Client: The site on this DUF924 domain-containing protein from Pseudomonadota mixes aromatic and aliphatic side chains with amides and charges. How can a minibinder cover the greasy parts while accommodating the polar groups among them?

Target: MAAYEDARADKMEQWKQQPESALALAILFDQFPRNMFRGSPRSFESDGLARDVAAQALDHDFDRQLSPEQRQFFYLPFMHSENLNDQKRCVDLYEKLGDEFASDFARQHHDIIERFGRFPHRNQVLGRDTTLEEAEFLKDHAGF

Starting binder: RDRRRRMRRWLRWERLAAAFFLQAIEKLARSSGGGDDSRIRSLFELYDEWRREVDDLERELEKQ

Predicted complex (target, then binder):
Amino acid sequence: MAAYEDARADKMEQWKQQPESALALAILFDQFPRNMFRGSPRSFESDGLARDVAAQALDHDFDRQLSPEQRQFFYLPFMHSENLNDQKRCVDLYEKLGDEFASDFARQHHDIIERFGRFPHRNQVLGRDTTLEEAEFLKDHAGF
Amino acid sequence: RDRRRRMRRWLRWERLAAAFFLQAIEKLARSSGGGDDSRIRSLFELYDEWRREVDDLERELEKQ
């Protein structure tokens, strides 16, 4: 836990400078909270930091130095964004990767943000009121 | 029914994430020549905690 809080406090900035350490940092911000803080708003608290690491890594083409499986974890932070431009970037990245299952998953996330501007599945955890349209959507879309 | 499939898919992704995280901290430990032992140890402890949580969830899923 201490290492996670150190990373959030910018104490691991050197990790952004190389492909594998940048990947580890992106995974730490994007994946670790979703596992350890499941059912809490803390699940999403480092999403912005994950996107910042991933964006910087892509600016330096770090993903091209990693395996296709590893690349997916650089792209996941954009898939988890409630920003439509991030979602468009995510779809492009996964389509270029050439994994049809992952590309379809990315398009599904994009379409939700395009339609609602947010992920309705997060409303309860985040204390957000669910609209009638979102409630209807959730009847057939319990989650990913 | 569908929740079990989604949970199994989620756990598969979590195992991959943890494995790539471990791979990266192992490489950093070798590169630093055993320096900054405290931070490296803290990262391995974080990985162990993460891995145990994934294993526990998988055991619960397999019992269902």

Consultant: Each variant tests that against the current lead, initially the starting binder. All structures and changes in binding here are predictions, not measurements.

Client: What does A17P do?

Consultant: Binder A17, in the first helix, rests against target Q31 and F73. The variant ranks worse. Proline keeps both neighbours, but binder W10 loses target N35 and binder R39 loses target M12. Lacking a backbone NH, proline may distort the helix.

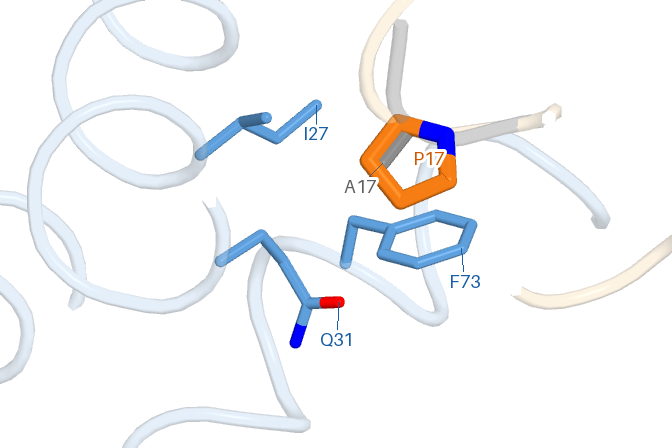
A17P beside target I27, Q31 and F73, with the old side chain gray, the new one orange and target residues blue. Only one of the repeated predictions is pictured each time, with dashes for its possible hydrogen bonds; the text counts only contacts that most of the models share.

Client: And L16I/E53W?

Consultant: Binder L16 touches target F73, while E53, in the binder's second helix, meets target N35 and M36. This pair ranks far worse. No reliable pose emerges, so contacts cannot explain why.

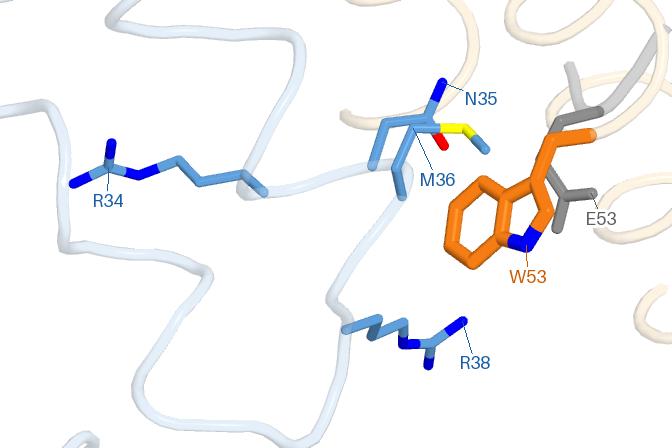
E53W with target R34, N35, M36 and R38.

Client: How does F20N/L46I fare?

Consultant: Binder F20 covers target E69, Q70 and F73; binder L46 sits among target A3, Y4, L28 and F32. Predicted binding is weaker. Isoleucine keeps those partners, whereas asparagine hydrogen-bonds to target E69 but loses Q70. Reduced aromatic coverage is a plausible cause, though neither substitution is isolated.

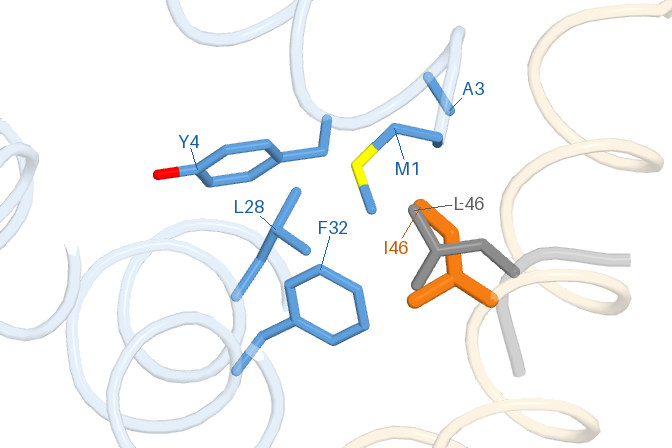
L46I among target A3, Y4, L28 and F32.

Client: What about R9G/A17V?

Consultant: Binder R9 touches target F101 and hydrogen-bonds to the backbone of target F144; binder A17 faces target Q31 and F73. The variant ranks far worse, and its placement is uncertain. Glycine may loosen the helix, and valine may crowd a space suited to alanine.

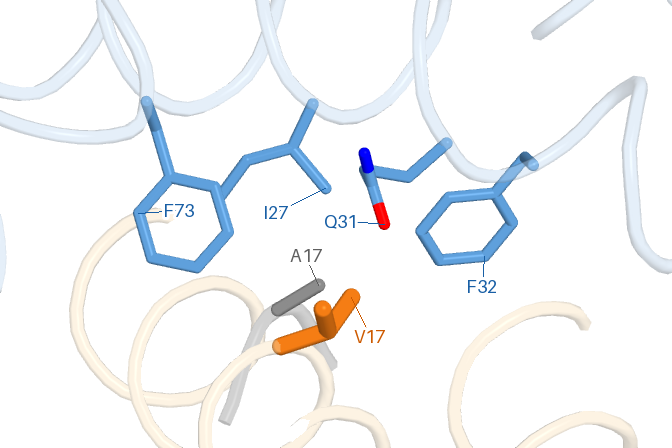
A17V near target I27, Q31, F32 and F73.

Client: And R9K/F21M?

Consultant: Binder R9 reaches target F101 and F144, and binder F21 lies against target A24. The pair is predicted to bind much more weakly. Lysine keeps F101 but loses the backbone hydrogen bond, while methionine adds target I27 and L28. Those additions may not replace arginine's bond or a rigid ring.

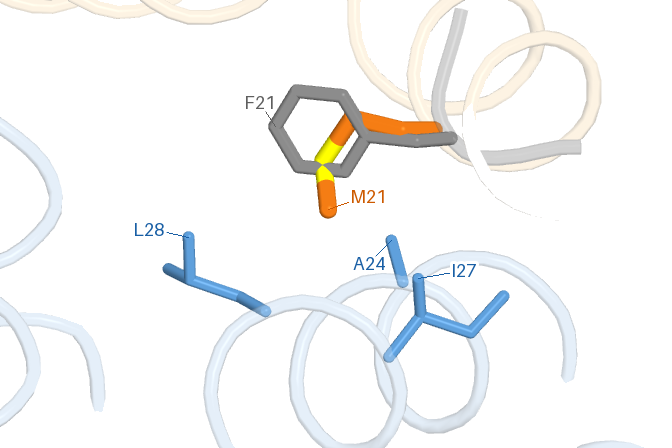
F21M beside target A24, I27 and L28.

Client: What happens with E14Q?

Consultant: Binder E14, in the first helix, lies against target N35. The variant is predicted to bind more tightly and becomes the current lead. Glutamine keeps that contact and hydrogen-bonds to target Q31. A neutral side chain probably costs less to withdraw from water than a carboxylate.

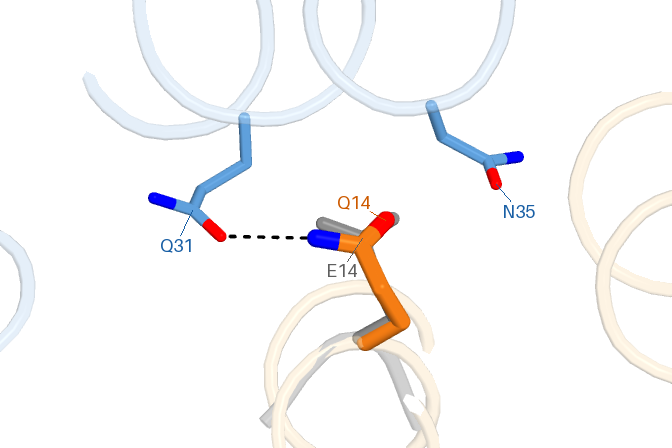
E14Q with target Q31 and N35.

Client: With Q14 carried forward, what does E49L do?

Consultant: Binder E49, in the second helix, touches target M36. The ranking hardly moves, so the current lead stays. Leucine makes the same contact, suggesting that the charge is dispensable.

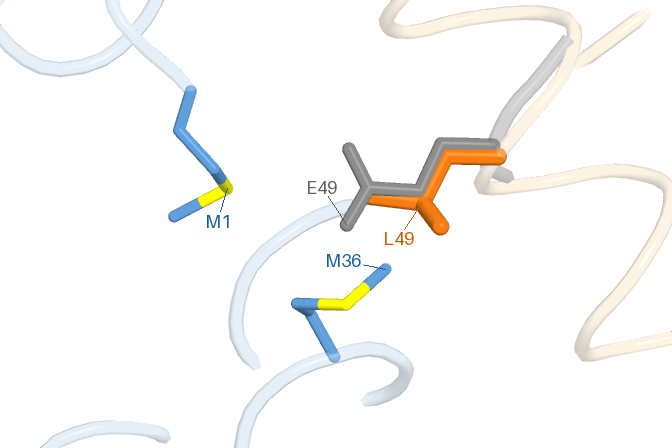
E49L near target M1 and M36.

Client: And E49S?

Consultant: Shortening that same neighbour of target M36 leaves predicted binding about level, and it is not kept. Serine only grazes M36. Elsewhere, a new salt bridge from binder R39 to target D6 may offset some lost packing, or position 49 may simply matter little.

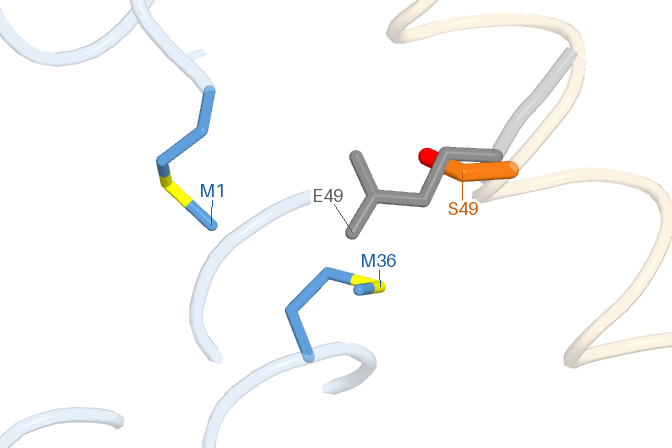
E49S near target M1 and M36.

Client: How about I25M/W50S?

Consultant: Binder I25 touches target W15, and binder W50 spans target I27, Q31, F32 and N35. The variant ranks far worse. Methionine retains W15; serine keeps F32 and hydrogen-bonds to N35, but no longer reaches I27 or Q31. Losing the broad indole is the likelier cause, though both positions change.

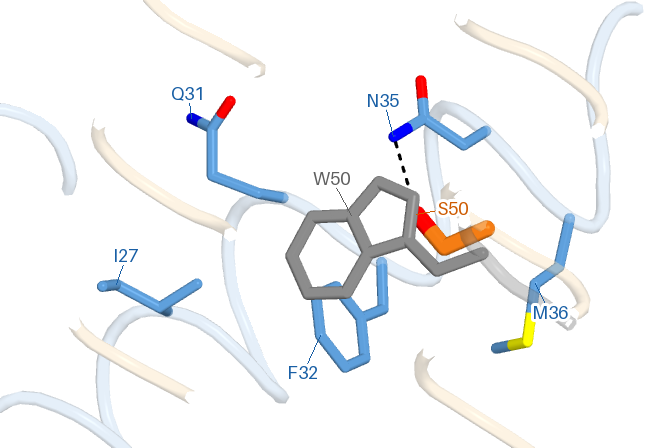
W50S among target I27, Q31, F32 and N35.

Client: What comes of R6Y/E53D?

Consultant: Binder R6 leans on target F144; binder E53 touches target N35 and M36 and, in the current lead, forms a salt bridge with target R38. Predicted binding is much weaker. Aspartate keeps the bridge and hydrogen-bonds to N35. Tyrosine shifts to target G143, and binder R9 loses its backbone bond, so a loosened hold on that loop may contribute.

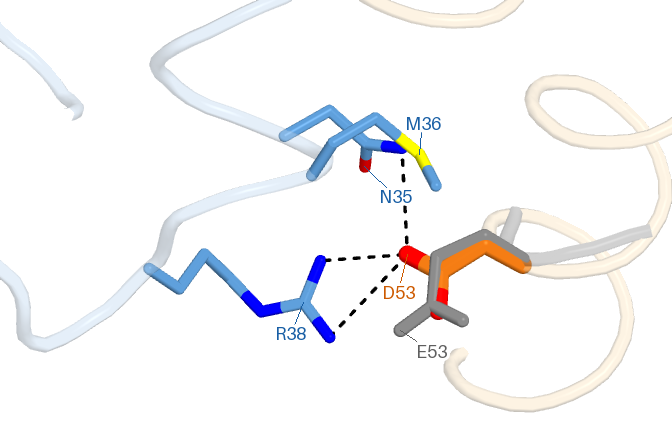
E53D beside target N35, M36 and R38.

Client: And R6Y/R39Q?

Consultant: Binder R6 again starts against target F144, while binder R39 touches target K11 and M12, hydrogen-bonding to the K11 backbone. This variant ranks worse. Glutamine merely brushes that region, tyrosine again moves to target G143, and binder R9 again loses its bond. Either missing backbone bond could matter.

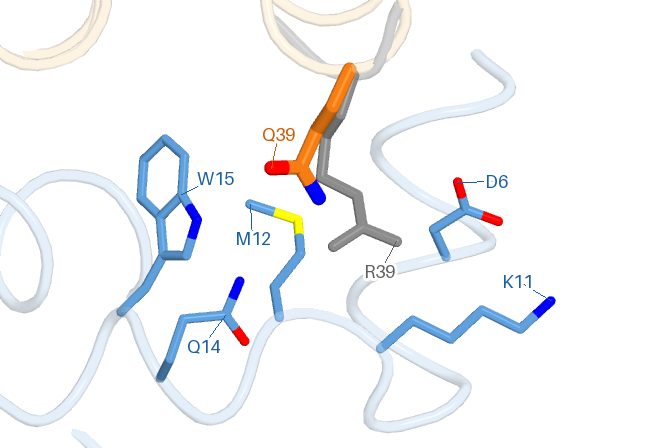
R39Q near target K11, M12, Q14 and W15.

Client: What does A17G/L43I give?

Consultant: Binder A17 meets target Q31 and F73, and binder L43 nestles among target A3, M12 and W15. The pair ranks far worse, without a trustworthy bound structure. Glycine and beta-branched isoleucine favor helices less than the residues they replace, which may contribute.

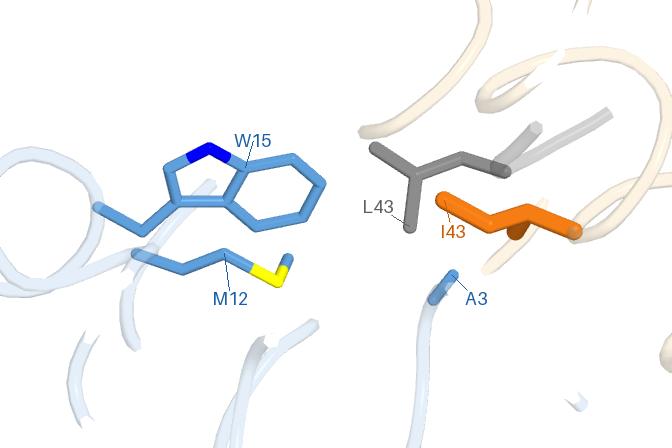
L43I with target A3, M12 and W15.

Client: What about Q14I in the binder?

Consultant: That glutamine hydrogen-bonds to target Q31 and touches target N35. The variant ranks about the same, so glutamine stays. Isoleucine contacts both without that bond, while binder W50 gains one to N35. The earlier gain may therefore owe more to removing glutamate's charge than to adding a hydrogen bond.

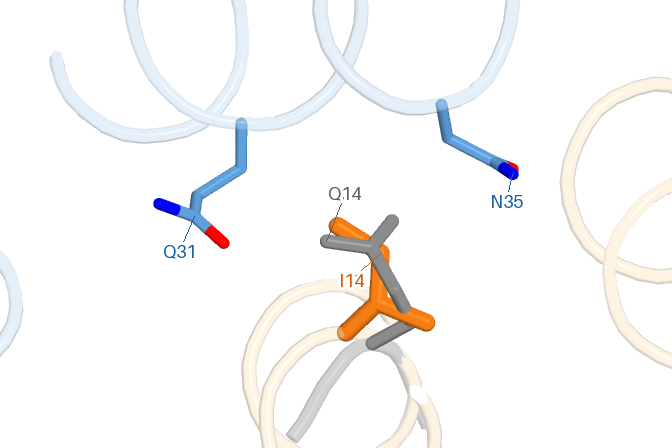
Q14I beside target Q31 and N35.

Client: And the binder substitution A24S?

Consultant: This alanine rests on target E20. Predicted binding is essentially unchanged, and alanine stays. Serine hydrogen-bonds to the side chain and backbone of E20 and touches target A24, while binder E53 loses its salt bridge. The new bonds may only repay those given up with water.

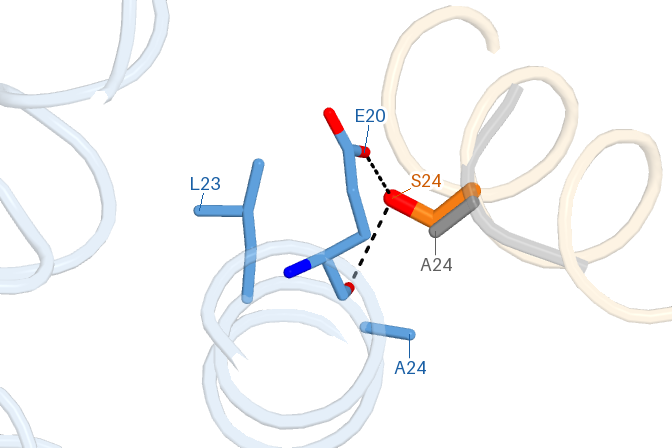
Binder A24S near target E20, L23 and A24.

Client: How does V54I/L57Q do?

Consultant: In the binder's second helix, V54 skims target N35 and L57 touches target R38. The pair ranks better and joins Q14 in the current lead. Isoleucine still hardly reaches N35, but Q57 hydrogen-bonds to it, as does binder W10, and binder E49 bonds to the backbone of target M1. Satisfying the N35 amide may help, though neither substitution is tested alone.

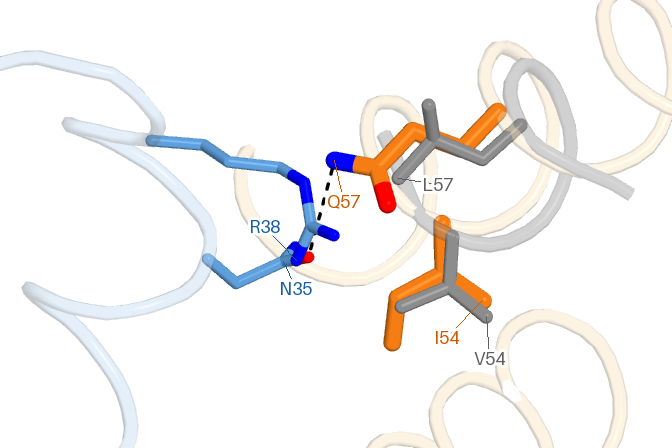
V54I/L57Q with target N35 and R38.

Client: What happens with W10F/E49R?

Consultant: Binder W10 touches target R34 and N35, hydrogen-bonding to the latter; binder E49 bonds to the backbone of target M1. The variant is predicted to bind more tightly, and both substitutions are kept. Phenylalanine contacts target R34, N35 and R38, and arginine rests on M1. Both old bonds go, but binder Q14 gains bonds to target N35 and the Q31 backbone. The smaller ring may let it settle, although arginine could also contribute.

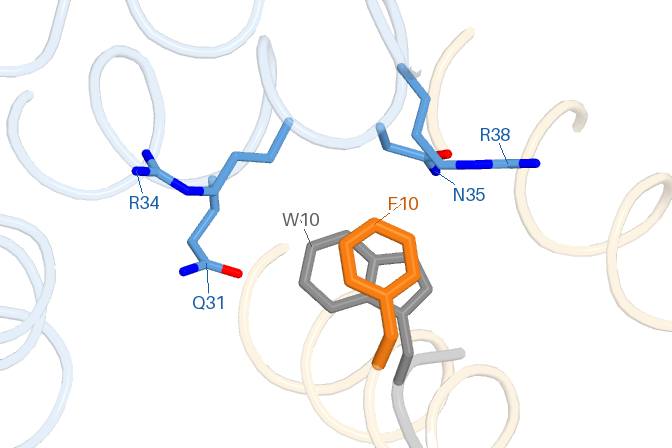
W10F among target Q31, R34, N35 and R38.

Client: And F21I/R39F?

Consultant: Binder F21 now touches target A24 and L28, and binder R39 holds target K11 and M12. This pair ranks far worse. Isoleucine adds target I27, but F39 keeps only M12, losing the backbone bond. Binder A24 and K27 lose packing against target E20, and binder I25 against target W15, suggesting that the first helix shifts unfavorably.

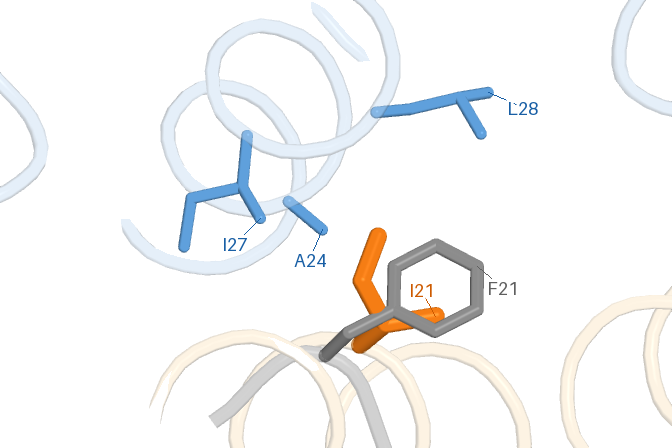
F21I beside target A24, I27 and L28.

Client: Which design is best overall?

Consultant: The one carrying W10F/E14Q/E49R/V54I/L57Q, which ranks far better than the start and has a confidently predicted interface.

Final binder: RDRRRRMRRFLRWQRLAAAFFLQAIEKLARSSGGGDDSRIRSLFELYDRWRREIDDQERELEKQ

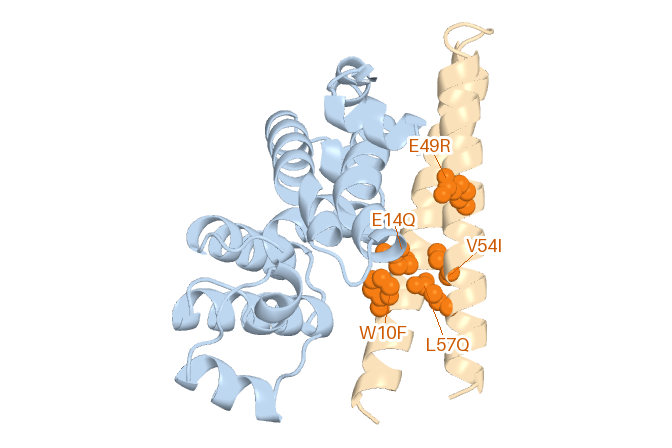
The final complex, with the target pale blue, the binder pale orange and side chains that differ from the start as orange spheres.

Client: So what does this target want from a binder?

Consultant: The predictions favor a broad hydrophobic face across both helices. Binder W13, L16 and F20 surround target F73, with a small alanine at 17. Binder F21, L46 and W50 cover the target helix from A24 to F32, while binder I25, L28 and L43 meet target W15.

Around target Q31 and N35, they favor neutral binder residues: glutamine or isoleucine at 14 and, on paired evidence, phenylalanine at 10 and glutamine at 57. At the edges, they favor keeping binder R6 against the target's terminal loop and R9 and R39 for backbone hydrogen bonds. Binder position 49 is permissive, and 24 tolerates serine.

They disfavor proline at 17. Less certainly, because these substitutions come in pairs, they disfavor glycine or valine there, replacing those arginines or E53, and giving up the binder's rings at 20, 21 and 50.